Q: What chemical problem does this site pose?

A: The target, a bacterial SnoaL-like domain-containing protein, presents aromatic and aliphatic side chains alongside acidic and other polar groups. A binder has to cover the greasy surface while giving hydrogen-bond partners to the polar groups it buries. All structures and binding changes here are a computational model's assessment of predicted interfaces, not measurements.

Q: The target sequence is: MSHAATAVRPRSTEAVLRNHLRAATVGVDAVMQDYTDRSVLITHDATYCGLPEIRRFFTALFSELPAGFFDAMKINRQEIIGEVAYILWERRPIVSRATDTFVVRNGTILFQTFTSASSD

The starting binder is: HRKPNFTEEEIKLLLSLEKEVKKRMAEGKTAAKVILEEIKKDPKLKEFKKKYVGGIGVVPAMEYYIRTARKEYEEKQ

Predicted starting complex, target first:
Amino acid sequence: MSHAATAVRPRSTEAVLRNHLRAATVGVDAVMQDYTDRSVLITHDATYCGLPEIRRFFTALFSELPAGFFDAMKINRQEIIGEVAYILWERRPIVSRATDTFVVRNGTILFQTFTSASSD
Amino acid sequence: HRKPNFTEEEIKLLLSLEKEVKKRMAEGKTAAKVILEEIKKDPKLKEFKKKYVGGIGVVPAMEYYIRTARKEYEEKQ
Repeated sequence: MSHAATAVRPRSTEAVLRNHLRAATVGVDAVMQDYTDRSVLITHDATYCGLPEIRRFFTALFSELPAGFFDAMKINRQEIIGEVAYILWERRPIVSRATDTFVVRNGTILFQTFTSASSD
Repeated sequence: HRKPNFTEEEIKLLLSLEKEVKKRMAEGKTAAKVILEEIKKDPKLKEFKKKYVGGIGVVPAMEYYIRTARKEYEEKQ
């Protein structure tokens, strides 16, 4: 069978975002599937480049957060424009407001920003 | 990359935290637990966190700052 007409296409920006939000409820290994060695994650405090650094970030973050933290995440706004996805979210009482922006290429996250505000 | 400009006192504070984290991890504690407990106990770490950490992800931020302080300290040797 010729595969030229059935070639696998990269996941859309919306599909990557949807999977990434689901993966956050599973754990670090699931989340890491959406990144490559070319990925860059920029947080309020630091920049993480490539898979080892991004894995260190998520490993430390998930060690800090209570079990089931992202299960109760509430998305207040979502925008998808071409390669760009934006979310505004909360997970009270720990996160009063957070935003992420994703640039998705070839079915993976190339750039991401993540900023949050805590209610203490 | 944003690079904090740490004072000598801030470097000393972070290296002291590094030492405690290594000690407590050798005893079976996680880095996250140690970092969060030390911030609760030490007013200087509370003020450092207030000054330098912007939101959730306190542990990954503090780990990044510890590494930065270690590099800055060793460059001055």

In the binder, R2 has no steady target contact, while helical P60 rests against target F57, A60 and L61 and makes a backbone hydrogen bond to Y48. What does R2Q/P60A do?

A: Predicted binding is about unchanged, so the start remains the running best. The alanine keeps only the F57 contact, while binder Y64 gains packing on target Y48, which may compensate. Proline itself appears dispensable.

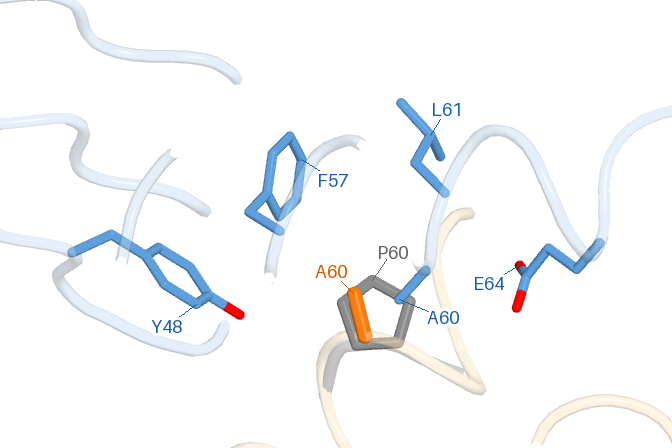
P60A near target Y48, F57, A60 and L61, with the old side chain gray, the new one orange and target residues blue. The close-ups each come from a single predicted structure, whose polar contacts are dashed; the text goes by what most predictions agree on, which may be fewer bonds.

Q: P60V/E63Q replaces that proline along with binder E63, which grazes target A60. How does it fare?

A: It is predicted to bind far more weakly, and no reliable complex emerges. Branched valine may fit poorly where proline sat, though E63Q could contribute.

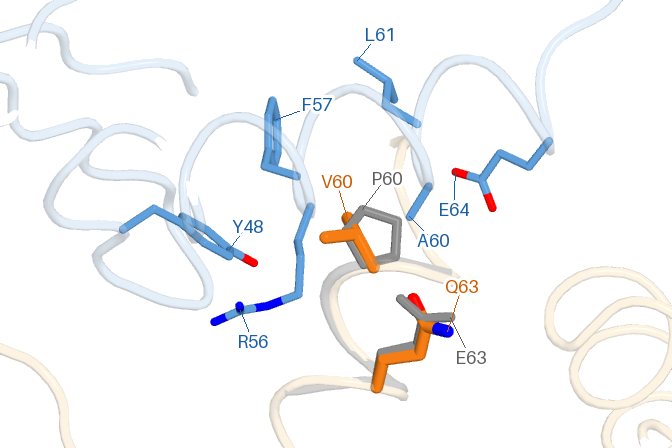
P60V/E63Q near target Y48, R56, F57 and A60.

Q: Binder V59 lies against target E64 and hydrogen-bonds to it through the backbone. What about V59R/P60V?

A: Much weaker binding is predicted, with the binder's placement uncertain. Arginine might seem a match for E64, but any benefit is hidden. Sharing P60V with the previous mutant casts suspicion on that valine without isolating it.

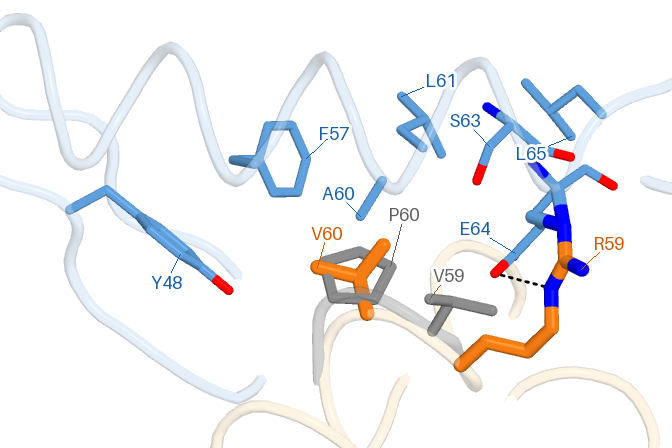
V59R/P60V near target F57, L61 and E64.

Q: A32E/E63D replaces the binder alanine touching target S63 and shortens the glutamate near target A60. What follows?

A: The mutant is expected to bind far more weakly and has no dependable docking arrangement. A larger, acidic residue at binder position 32 might crowd S63 or repel nearby target E64.

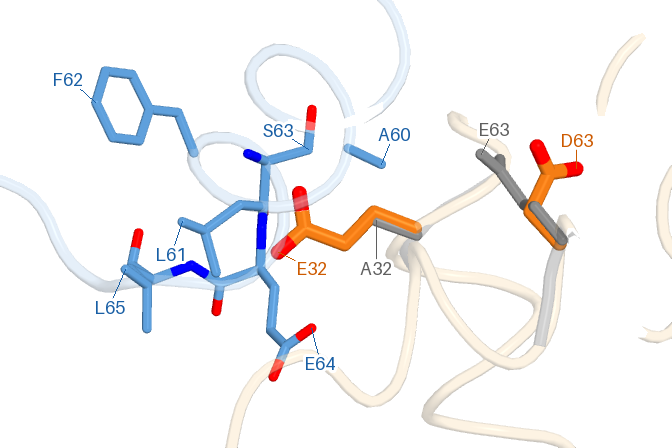
A32E/E63D laid onto the earlier design's pose, near target A60, S63 and E64.

Q: Binder H1 contacts target T47, and loop residue G55 brushes target H44, S116 and S118. And H1Q/G55S?

A: The model has it binding much more weakly and cannot place it convincingly. Glycine allows backbone angles that other residues resist, which this loop may need, although losing H1 could also matter.

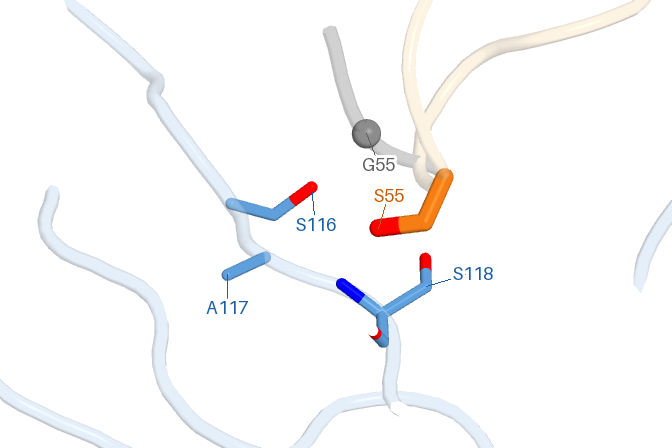
G55S laid onto the earlier design's pose, beside target S116, A117 and S118.

Q: Binder G54 and V58 make backbone hydrogen bonds to target D45 and E64, respectively. What comes of G54S/V58I?

A: It is predicted to bind more tightly and becomes the running best. S54 trades the D45 bond for contact with target H44 and a hydrogen bond to the S116 backbone. I58 keeps its bond to E64 and now packs against it too. Either the hydroxyl or the extra carbon could be helping.

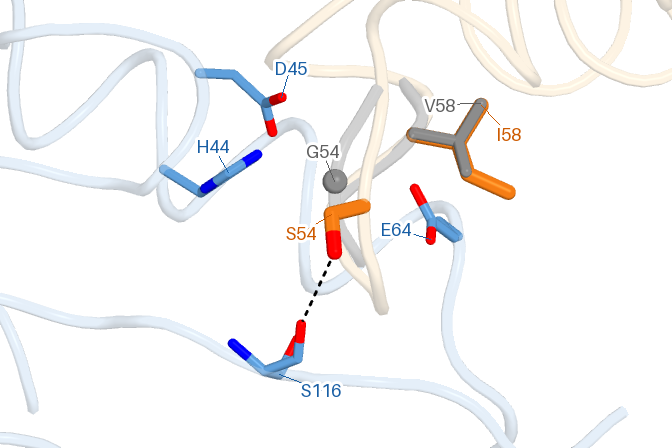
G54S/V58I with target H44, D45, E64 and S116.

Q: P60Y/R67Y replaces the proline facing target F57 and the binder arginine near the like-charged target R56. What happens?

A: Against the running best, it is predicted to bind far more weakly, with no trustworthy complex. Tyrosine at position 60 may be too bulky, masking any relief of repulsion.

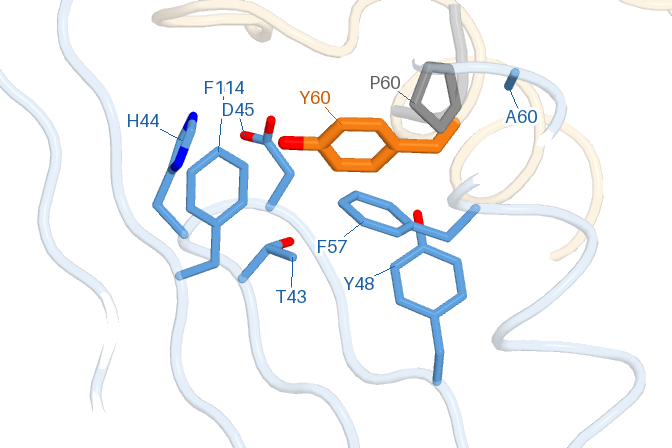
P60Y among target D45, Y48, F57 and F114.

Q: Binder G55 now skims target S116 to S118. I56 nestles against target L61, L65, F69, V95 and F114, with a backbone bond to S116. How about G55H/I56L?

A: The prediction is much weaker binding. H55 reaches target H44, D45 and S116, hydrogen-bonding to D45, but L56 loses L65. Binder S54 swaps its S116 bond for one to H44, and I58 stops packing on E64. The new contacts seem to come at the cost of the loop's fit.

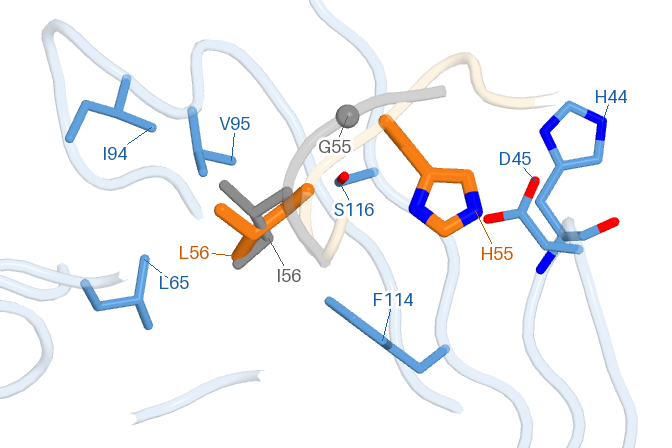
G55H/I56L with target H44, D45, L65, V95 and F114.

Q: Binder G57 bonds to target E64 through its backbone, and R67 still sits near target R56. What does G57L/R67E give?

A: This pair is modelled as binding far more weakly, and its position is unresolved. Glutamate could in principle attract R56, but leucine may obstruct the backbone's approach to E64.

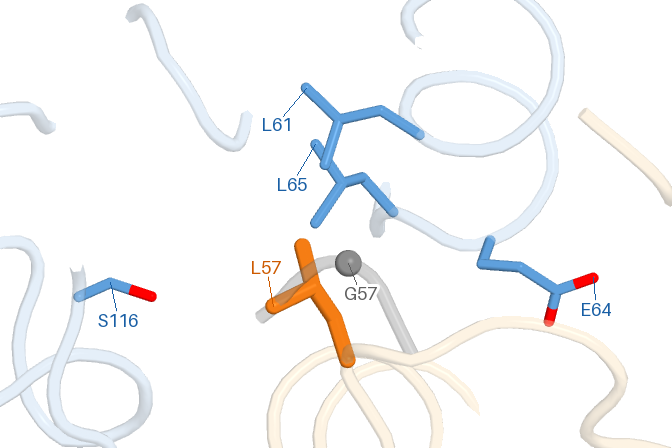
G57L beside target L61, E64, L65 and S116.

Q: S54A/I58L alters the binder serine touching target H44 and S116, and the isoleucine against target E64. With what result?

A: Far weaker binding is predicted, without a credible complex. Alanine lacks the hydroxyl and leucine branches differently, so a lost hydrogen bond, altered packing or both could be responsible.

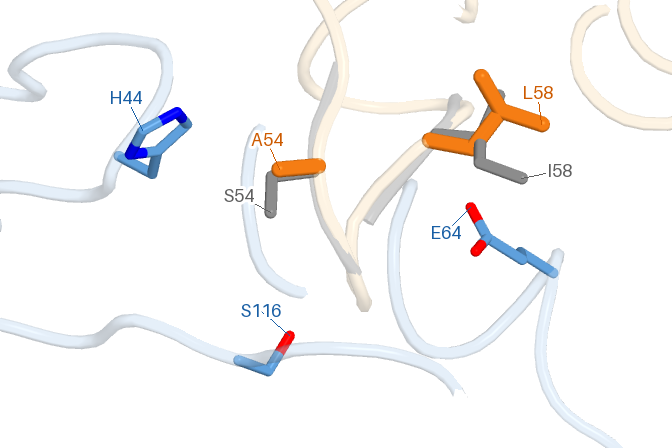
S54A/I58L laid onto the earlier design's pose, near target H44, E64 and S116.

Q: What about G55D/P60W, at the binder glycine beside target S116 and the proline against F57?

A: The mutant is expected to bind much more weakly, and no clear placement appears. Aspartate may strain the loop, and tryptophan may overfill the proline's space.

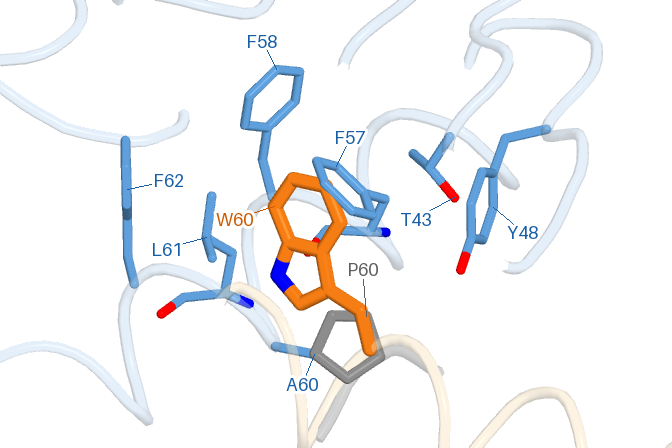
P60W laid onto the earlier design's pose, among target Y48, F57, A60 and L61.

Q: Binder V53 just reaches target D45, and A61 packs against it. How does V53I/A61S compare?

A: Tighter binding is predicted, making this the running best. S61 hydrogen-bonds to D45, a natural pairing of hydroxyl and carboxylate, while I53 lightly touches target H44. Binder Y52 gains a backbone bond to H44, and S54 leaves H44 and adds a backbone-to-backbone bond with target S118. The gain may be spread across this network.

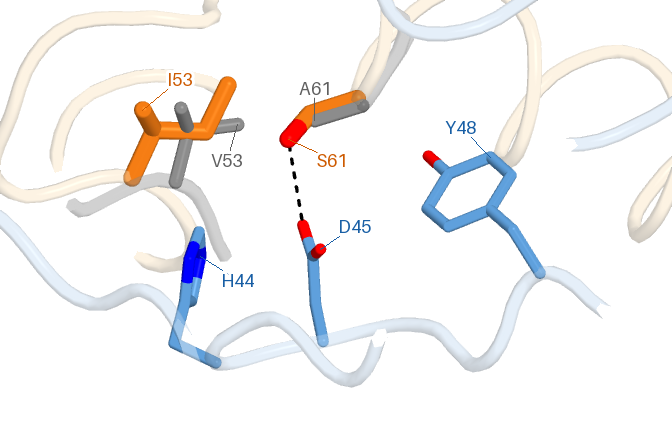
V53I/A61S near target H44, D45 and Y48.

Q: K3E/I53V changes a binder lysine that grazes target D45 and reverts the isoleucine beside H44. What is the effect?

A: It is predicted to bind more weakly, so I53 stays. E3 has no steady contact, and V53 still brushes H44. Lost attraction to D45 or poorer loop support is possible, but the contacts settle little.

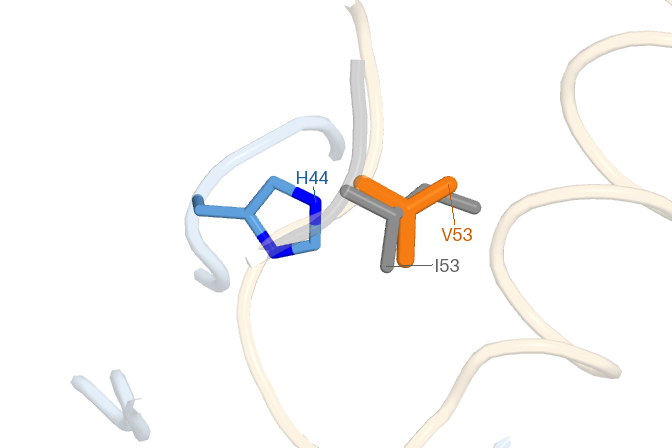
I53V beside target H44.

Q: Binder T68 and K76 lie in the final helix, without steady target contacts. What does T68V/K76R do?

A: The model predicts that it binds more tightly, and it becomes the running best. Neither new residue engages the target, so the contacts offer no explanation; an effect on the binder's own packing is conceivable.

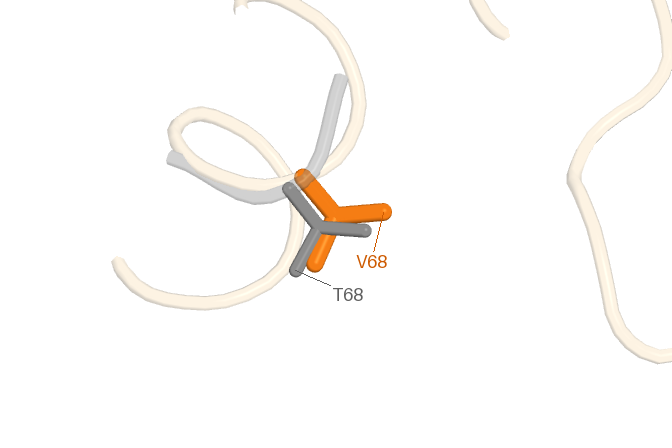
T68V, with no target residue close enough to draw.

Q: Neither K3 nor E74 of the binder now holds a target contact. And K3E/E74D?

A: It is predicted to bind about as tightly, and the running best stands. Both new residues also lack steady contacts. This hints that I53V drove the earlier loss with K3E, though the background and partner replacement differ.

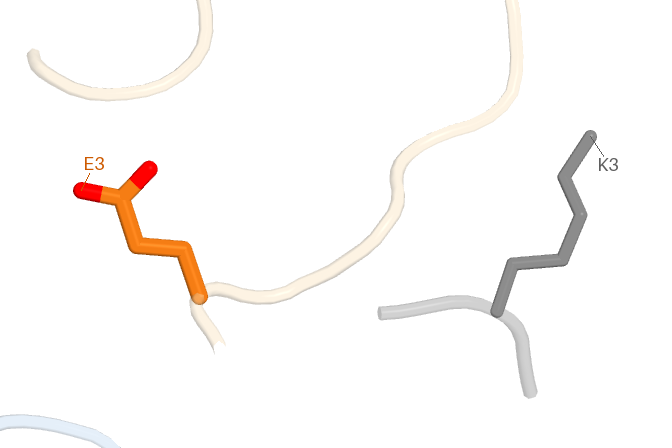
K3E, with the old binder laid onto the new pose and no target residue close enough to draw.

Q: Binder S54 bonds to the target backbone at S116 and S118, and P60 rests on target F57, A60 and L61. What of S54M/P60E?

A: It is expected to bind far more weakly, with no reliable structure for the complex. Methionine removes the hydroxyl and glutamate brings charge to a greasy patch; either could be costly.

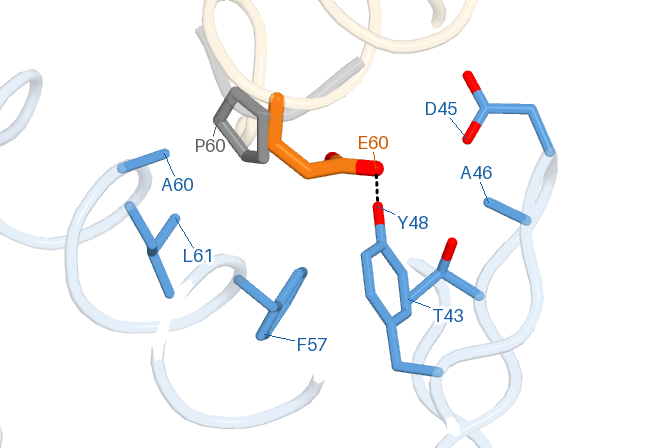
S54M/P60E's glutamate replacement, P60E, near target D45, Y48, F57 and L61.

Q: A26K/E72Q changes two helical binder residues with no steady hold on the target. How does it do?

A: Weaker binding is predicted, and it is not kept. Neither new residue contacts the target, yet binder S54 loses its S118 bond and returns to H44, packing there and making a backbone bond. Why the loop shifts is unclear.

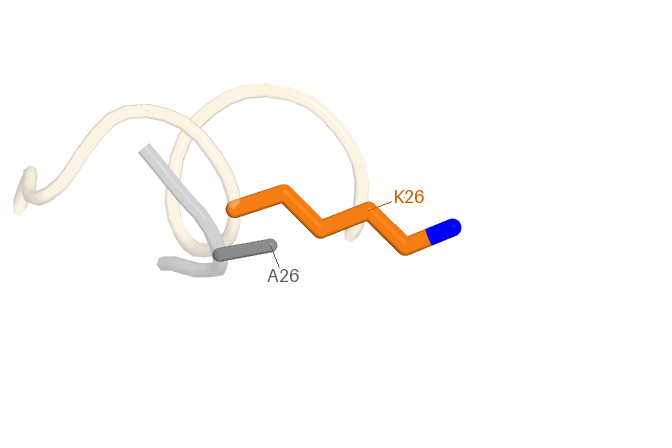
A26K, with no target residue close enough to draw.

Q: Which design comes out best overall?

A: The one carrying V53I/G54S/V58I/A61S/T68V/K76R, which is predicted to bind far more tightly than the start, with a confidently modelled interface.

Its sequence is: HRKPNFTEEEIKLLLSLEKEVKKRMAEGKTAAKVILEEIKKDPKLKEFKKKYISGIGIVPSMEYYIRVARKEYEERQ

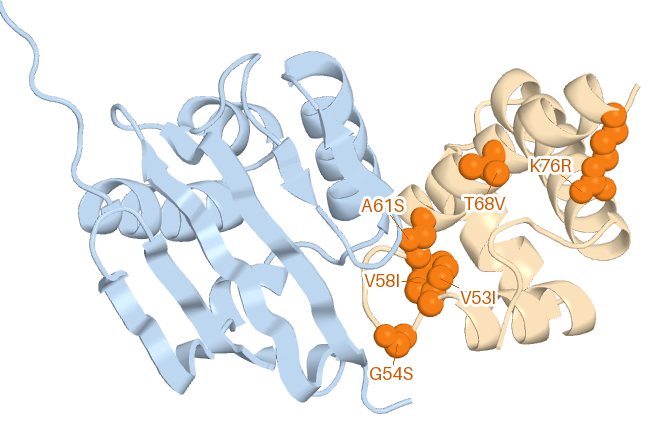
The whole final complex, target pale blue and binder pale orange, with side chains that differ from the start as orange spheres.

Q: What does this target want from a binder?

A: The predictions favor a closely fitted loop leading into a helix. Binder I56 supplies a branched hydrophobic side chain for target L61, L65, F69, V95 and F114. Position 60 suits something small and nonpolar against target F57: proline, or apparently alanine.

Around that core, the backbone of binder G57, I58 and V59 bonds to target E64, with I58, V59 and L36 packing against it. Hydroxyls on binder S61 and Y65 meet target D45, while S54 ties the loop to target S116 and S118. At the edges, binder Y52 bonds to target H44, Y64 covers A46 and A32 touches S63. Binder I53, V68 and R76 belong to the favored design for less evident reasons.

The predictions argue against replacing binder G55 or G57, losing the hydroxyl at 54, or putting branched, bulky or charged side chains at 60. Mutants replacing R67 also fare badly, despite its closeness to target R56. Because every replacement comes paired with another, these position-by-position preferences remain inferences.